Student: An arginine on one helix of the target, a bacterial transcriptional regulator, meets both contacting helices of a 77-residue minibinder. Here are the two chains.

Target: MSLPADIAYRRDCLARHVLRHWRREEITEWLADPKHSEEYREDMRKRLNEQQKEIRRNERKPTAQQQV

Starting binder: SLKKKLNKIANKIESEIIKNIKIVFKLKEKLEKVEKKEGKGSKKAKKIKAKIKIYESHPSILTMIADIIDRIILALS

Backbone model:
């Protein structure tokens, strides 16, 4: 079942911000927090991986798209 | 509608989470500078560490609340 666009947007936005501002150790600790549901943890892990792949892809081809 | 109101609340909580993420980042930068100048055991460094601990707890708590709201939104969908 796919998430509504508004929920997906909020989760993607959060993933970008934690990757931008936190170290990997801090992100791992945050994901492991038992306050998060298993569904949330798995979904956020996927989004963090996708955002990280995008950053690496943009580093290989450093063009204007990287600044938005 | 109830769904729209819940979405607005979830957006507000998201904004607070991001604000807290940025605050922790800025405090850690400030702590690094204070520790270099005054030492790790200084009164000022200890105060900054205490603030970081408080603000570090907010994103997980706020995320839990937002997730509850999102689950209600899904049920209404």
């Amino acid at each position: 079942m796919s998430l509504p666009a508004d929920i997906a947007y909020r989760r993607d936005c959060l993933a970008r911000h934690v990757l931008r501002h936190w170290r990997r150790e801090e992100i791992t600790e945050w994901l492991a927090d038992p306050k998060h549901s298993e569904e949330y943890r798995e979904d956020m892990r996927k989004r963090l991986n996708e955002q990280q792949k995008e950053i690496r892809r943009n580093e290989r081809k450093p063009t204007a798209q990287q600044q938005v | 509608s109830l769904k729209k109101k819940l979405n607005k609340i979830a957006n507000k909580i998201e904004s607070e989470i991001i604000k807290n993420i940025k605050i922790v980042f800025k405090l850690k930068e400030k702590l690094e500078k204070v520790e270099k100048k005054e030492g790790k055991g200084s009164k000022k460094a200890k105060k900054i560490k205490a603030k970081i601990k408080i603000y570090e707890s907010h994103p997980s708590i706020l995320t839990m609340i937002a997730d509850i709201i999102d689950r209600i939104i899904l049920a209404l969908s």

How should I read the replacements made in this binder?

Tutor: That arginine is the target's Arg10. Every structure and effect here comes from comparing computed models, and none is measured. Each round makes one replacement in the reference, meaning the best design so far, and is judged against it.

Student: The first round is K22N. Does it raise, lower or preserve binding?

Tutor: It lowers predicted binding. Lys22, on the binder's first helix, rests against the target's His21. The shorter asparagine may not reach that ring, though the variant's placement is too uncertain to tell.

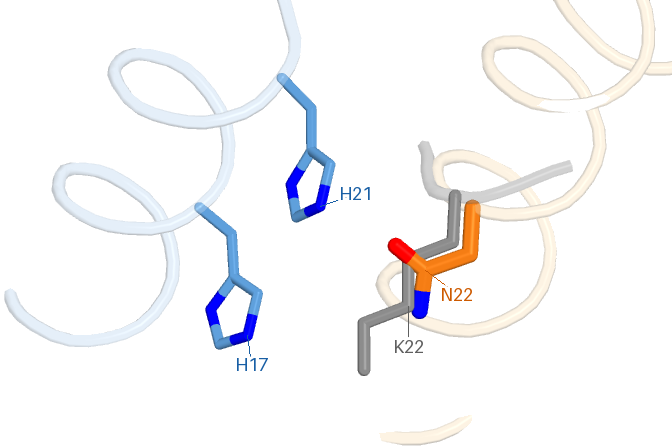
K22N is laid onto the earlier design's pose near target His17 and His21, with the old side chain gray, the new one orange and target residues blue. Only one of the repeated predictions is pictured each time, with dashes for its possible hydrogen bonds; the text goes by what most predictions agree on, which may be fewer bonds.

Student: Is N11S a gain, a loss or a wash?

Tutor: A predicted loss. Asn11, also on the binder's first helix, hydrogen-bonds to the target's Arg10. With serine, no reliable arrangement emerges. Serine can accept a hydrogen bond too, but perhaps falls short of this partner.

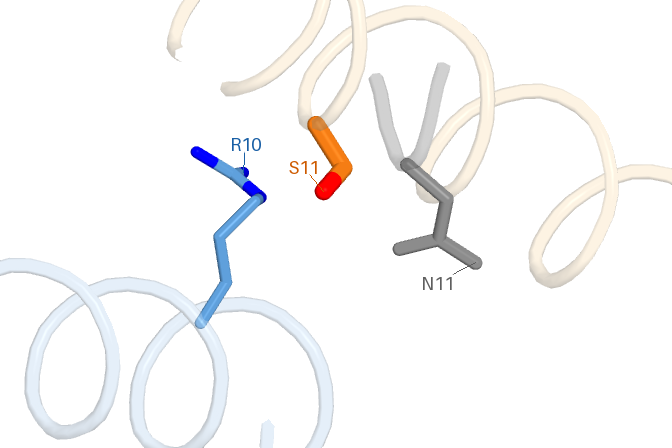
N11S is shown with target Arg10.

Student: Does N7T improve binding, or is it a liability?

Tutor: It's modelled as a liability. The binder's Asn7, early in the first helix, touches target Asp6 and hydrogen-bonds to Arg10. The threonine variant has no dependable pose, but a branched side chain with a hydroxyl plausibly cannot reproduce the amide's bonding geometry.

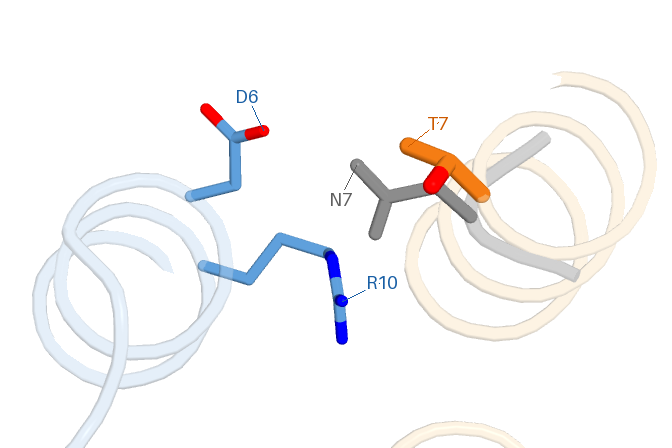
N7T is shown with target Asp6 and Arg10.

Student: Does N7K, at the same position, affect binding?

Tutor: It seems to: predicted binding weakens. The new contacts are uncertain. Lysine might suit the target's Asp6, but it cannot accept Asn7's hydrogen bond from Arg10, and it would bring a positive charge near that arginine.

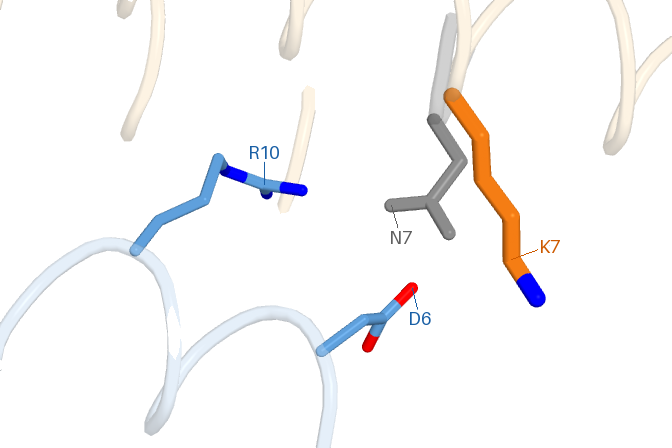
N7K appears beside target Asp6 and Arg10.

Student: How does E14V fare against the reference?

Tutor: It fares better in the prediction and becomes the new reference. At position 14 of the binder's first helix, glutamate and valine both lie against target Arg10, so the contacts alone don't explain the gain. The glutamate forms no salt bridge there, and valine may cover the arginine's hydrocarbon stem without the cost of partly burying a charge.

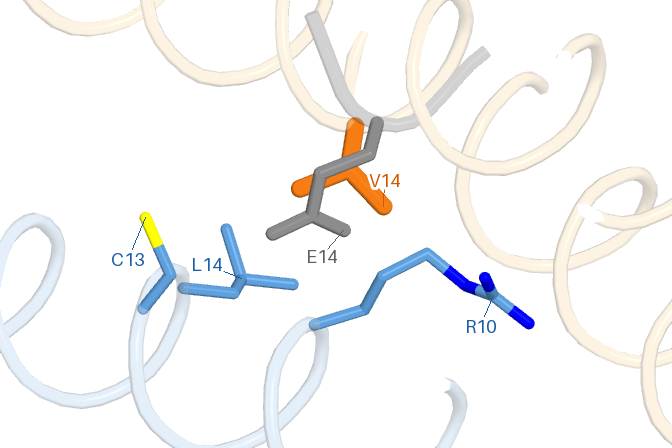
E14V is shown with target Arg10, Cys13 and Leu14.

Student: Does I21F raise binding, lower it or leave it alone?

Tutor: It lowers predicted binding sharply. Ile21, on the binder's first helix, nestles against target His21 and Trp22. Phenylalanine is also hydrophobic, but this variant cannot be placed with confidence, which suggests that the larger, flat ring fits poorly.

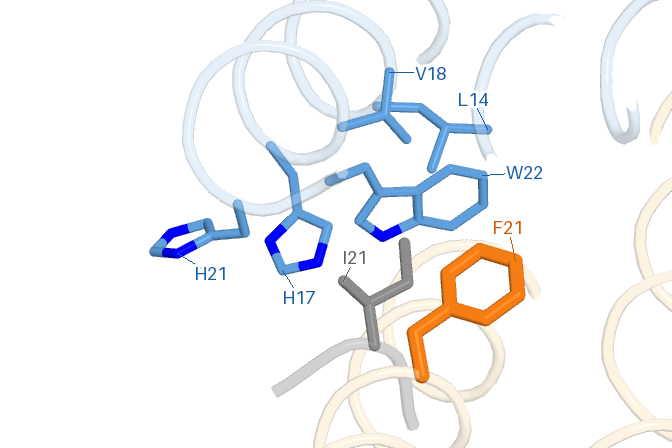
I21F is shown among target Leu14, His17, Val18, His21 and Trp22.

Student: A quick check on E56K: gain, loss or wash?

Tutor: A wash, as computed. Glu56, on the binder's second helix, sits near the like-charged target Glu26. Lysine touches that residue and forms a salt bridge with it, yet brings no clear benefit, perhaps because water competes for both charges. The reference keeps Glu56.

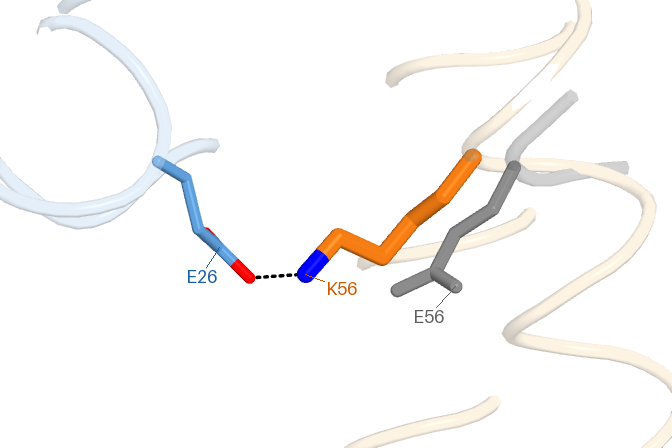
E56K is shown with target Glu26.

Student: Is N7W an improvement or a liability?

Tutor: A serious liability, by prediction. In this reference, binder Asn7 hydrogen-bonds to both Asp6 and Arg10 of the target. Tryptophan leaves the pose unresolved. Its bulky ring probably cannot stand in for a small amide that donates and accepts at once.

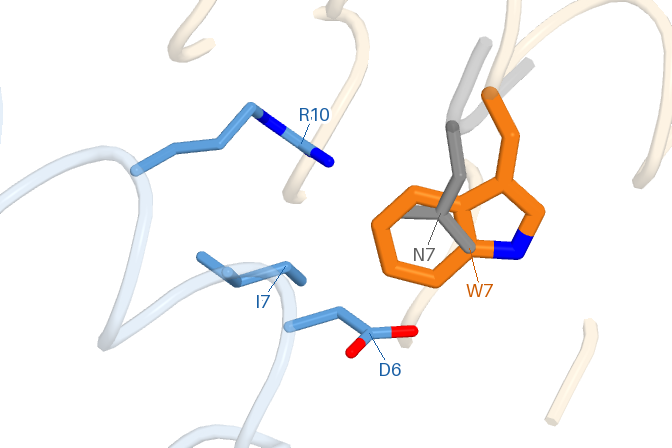
N7W is shown with target Asp6, Ile7 and Arg10.

Student: Tell me whether V14A affects binding.

Tutor: It appears to: modelled binding weakens, so Val14 stays in the binder. Alanine still touches target Arg10, as valine does, but presumably offers less surface to press against it.

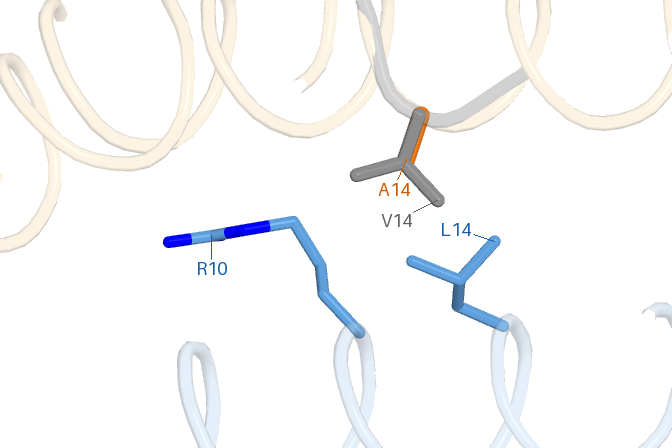
V14A appears beside target Arg10 and Leu14.

Student: How does D67P compare with the reference?

Tutor: It is predicted to fare far worse. Asp67, on the binder's second helix, forms a salt bridge with target Arg11, leans on Tyr40 and lies near the like-charged Glu39. The proline variant has no trustworthy pose. Proline lacks a backbone amide hydrogen and probably distorts the helix.

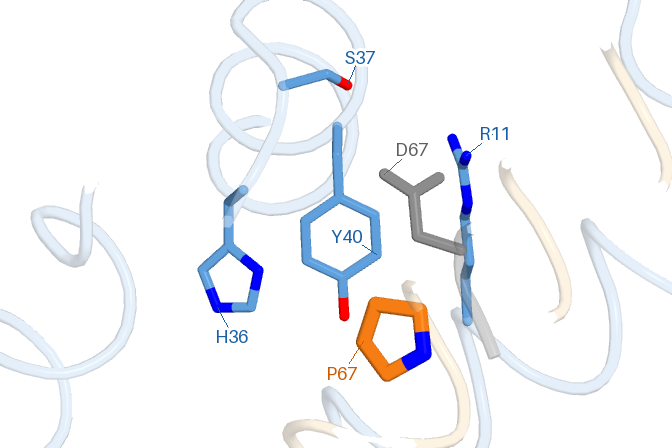
D67P is shown with target Arg11, His36, Ser37 and Tyr40.

Student: Is binding raised, lowered or preserved by D70R?

Tutor: Greatly lowered, in the prediction. Asp70, on the binder's second helix, lies against target Ile7 and makes a salt bridge with Arg10. Where the variant sits is unclear, but reversing the charge likely turns that attraction into repulsion.

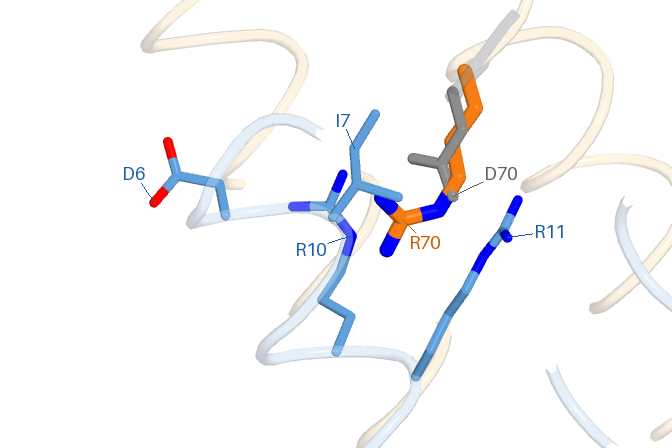
D70R is laid onto the earlier design's pose near target Asp6, Ile7, Arg10 and Arg11.

Student: And D67Q: gain, loss or wash?

Tutor: A computed gain, and it is carried forward. Glutamine gives up aspartate's salt bridge to target Arg11 but keeps the contact with Tyr40. It also rests on the target's His36 and hydrogen-bonds to that residue and to the backbone of Ser37. Elsewhere, binder Ser60 gains a hydrogen bond to target Lys35. A longer, neutral amide seems to suit this loop, avoiding repulsion from target Glu39 while, unlike proline, sitting comfortably in a helix.

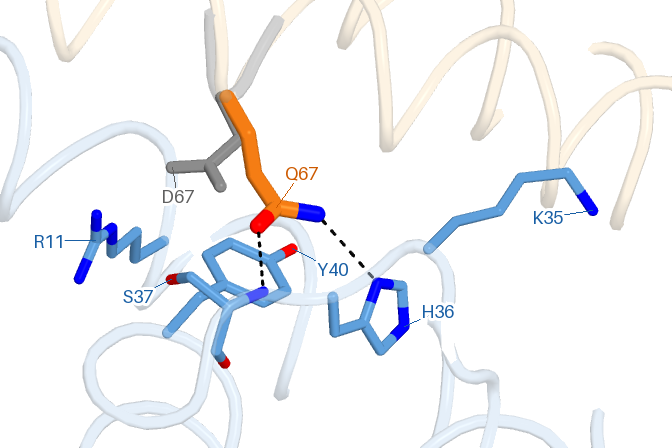
D67Q is shown with target Arg11, Lys35, His36, Ser37 and Tyr40.

Student: Does N7E help binding, or is it a liability?

Tutor: It's a large predicted liability. The hydrogen bonds to target Asp6 and Arg10 disappear, and glutamate puts its negative charge near Asp6. Binder Ile17 gains a contact with target Leu14, but binder Asn11 and Gln67 stop pressing on target Arg10 and His36 respectively, and binder Ser60 loses its bond to target Lys35. Local repulsion may be shifting the whole interface.

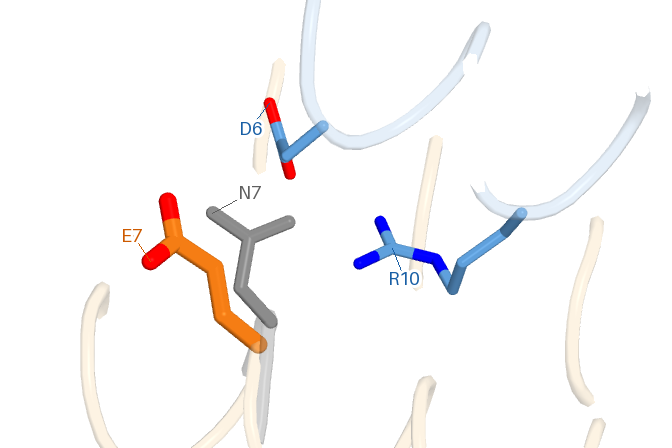
N7E is shown with target Asp6 and Arg10.

Student: Does I21T make a difference to binding?

Tutor: It seems to: computed binding weakens a great deal. Isoleucine's fit against target His21 and Trp22 gives way to an uncertain placement. Threonine is similarly branched, but probably too small and polar for those aromatic neighbours.

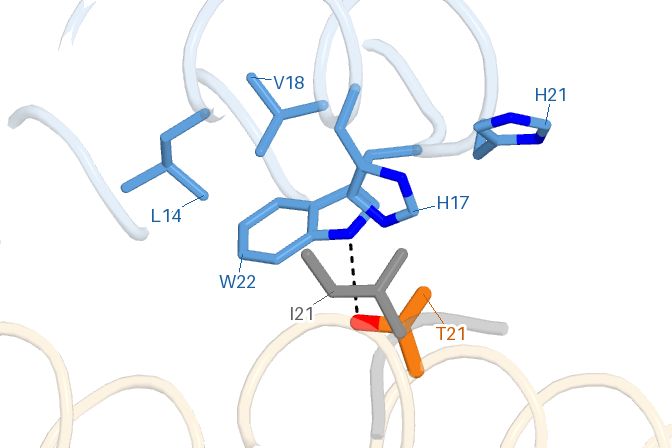
I21T appears among target Leu14, His17, Val18, His21 and Trp22.

Student: How does N11D fare?

Tutor: Worse, according to the prediction. The hydrogen bond and close contact with target Arg10 become a salt bridge, while binder Ser60 loses its hydrogen bond to target Lys35. The contacts don't fully explain the drop, but with serine also worse, the neutral amide appears to be the better match.

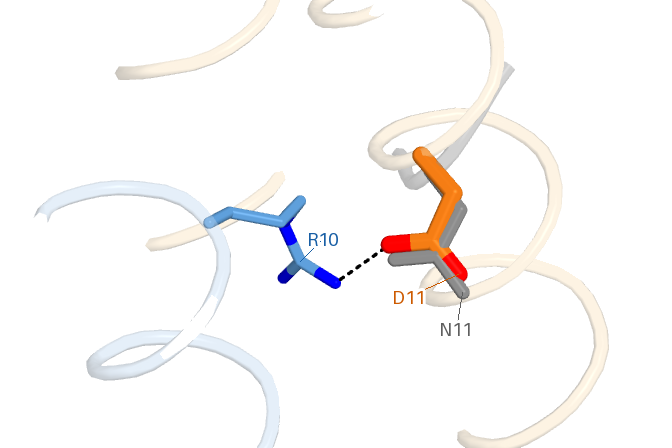
N11D is shown with target Arg10.

Student: Does T63I raise, lower or preserve binding?

Tutor: It raises predicted binding and joins the reference. Thr63, on the binder's second helix, touches target His36 and Tyr40, whereas isoleucine reaches target Leu14 and Trp30. Binder Ser60 loses its hydrogen bonds to target Asp33 and Lys35, and binder Asn11 fits less closely against target Arg10. Burying a nonpolar side chain against two hydrophobic residues plausibly outweighs those losses.

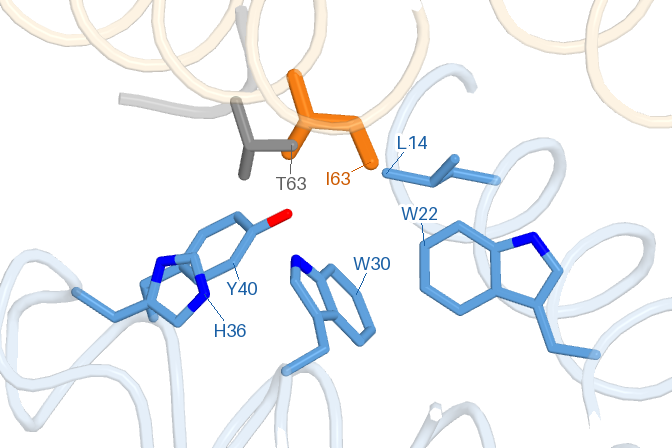
T63I is shown with target Leu14, Trp22, Trp30, His36 and Tyr40.

Student: What about I21F on this updated reference: gain, loss or wash?

Tutor: A heavy predicted loss. Isoleucine touches target His21 and Trp22, while phenylalanine keeps Trp22 but trades His21 for His17 and Val18. Binder Val14, Ile17 and Ile18 now meet target Leu14, binder Ile63 loses it, and binder Glu56 is no longer near target Glu26. The ring seems to push the binder into a different seating that the added contacts don't repay.

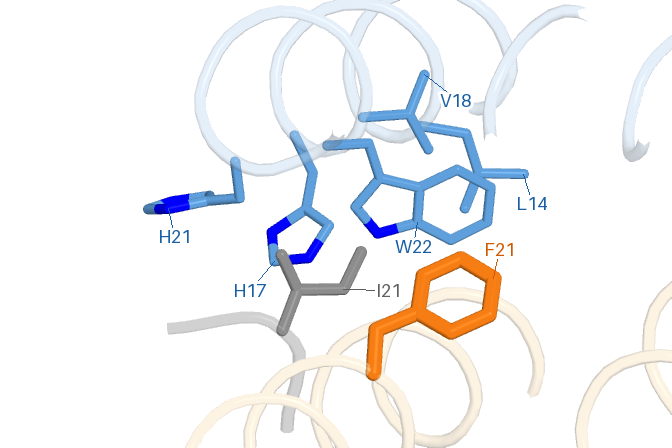
I21F appears with target Leu14, His17, Val18, His21 and Trp22.

Student: Does V14H improve binding, or is it a liability?

Tutor: It improves modelled binding and is kept. Like valine, histidine lies against target Arg10, and it also reaches Cys13. Binder Ala10 loses its contact with target Arg10, and binder Glu56 is no longer close to target Glu26. Taken with glutamate and alanine, this suggests that the position rewards a mostly uncharged side chain covering more of the target helix.

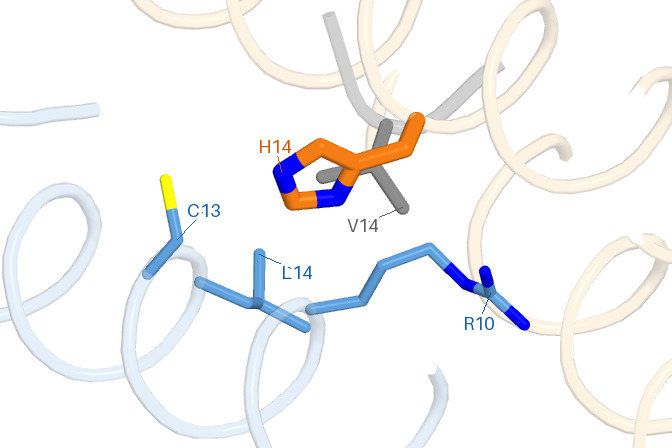
V14H is shown with target Arg10, Cys13 and Leu14.

Student: Does E56K affect binding in this background?

Tutor: It seems to: predicted binding weakens markedly. Binder Glu56 now has no consistent partner on the target, and lysine again forms a salt bridge with target Glu26. That contact doesn't explain the drop. The same replacement is neutral in the earlier round, so its effect appears to depend on the rest of the binder.

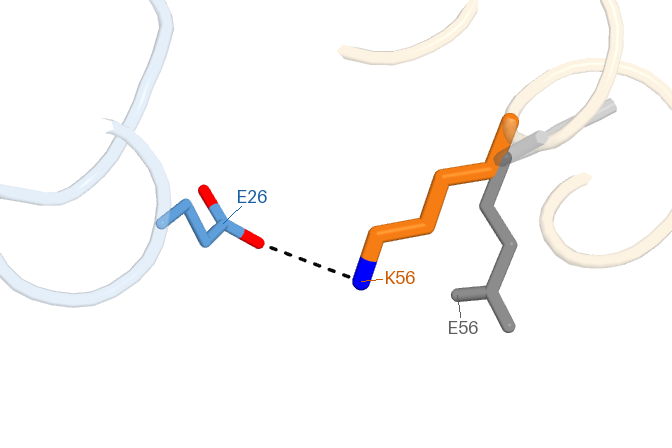
E56K appears beside target Glu26.

Student: Which design comes out best overall?

Tutor: The one carrying E14H, reached by way of valine, together with T63I and D67Q. It is predicted to bind far better than the start, and its interface is modelled with confidence.

Final binder: SLKKKLNKIANKIHSEIIKNIKIVFKLKEKLEKVEKKEGKGSKKAKKIKAKIKIYESHPSILIMIAQIIDRIILALS

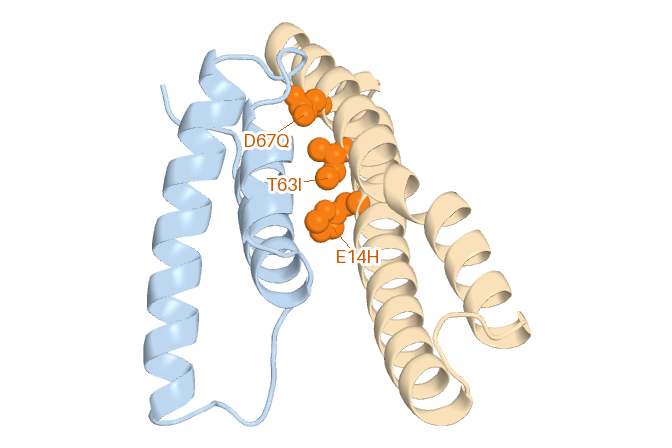
The whole final complex is shown with the target pale blue, the binder pale orange and the side chains that differ from the start as orange spheres.

Student: So what does this target want from a binder?

Tutor: The predictions favor surrounding the target's Arg10 with neutral amides at binder positions 7 and 11, an aspartate at 70 for the salt bridge, and a histidine at 14 that also reaches target Cys13. They favor isoleucine at binder position 21, against target His21 and Trp22, and at 63, against target Leu14 and Trp30. At binder position 67 they prefer glutamine, which hydrogen-bonds to target His36 and rests on Tyr40, and at 22 they prefer lysine to asparagine beside target His21.

Other modelled contacts go untested. Binder Ile18 and Phe25 meet target His17 and His21 respectively, and binder Lys28 pairs with target Glu26. Binder Met64 lies on target Lys35 and His36, while binder Leu74 covers target Leu3, Pro4 and Ile7.

In the binder, the predictions argue against replacing Asn7, shortening the side chain at 11 or 14, putting phenylalanine or threonine at 21, placing proline at 67 and reversing the charge at 70. They also give no reward for new salt bridges at 11 or 56, favoring instead well-fitted nonpolar surfaces and neutral hydrogen-bonding groups.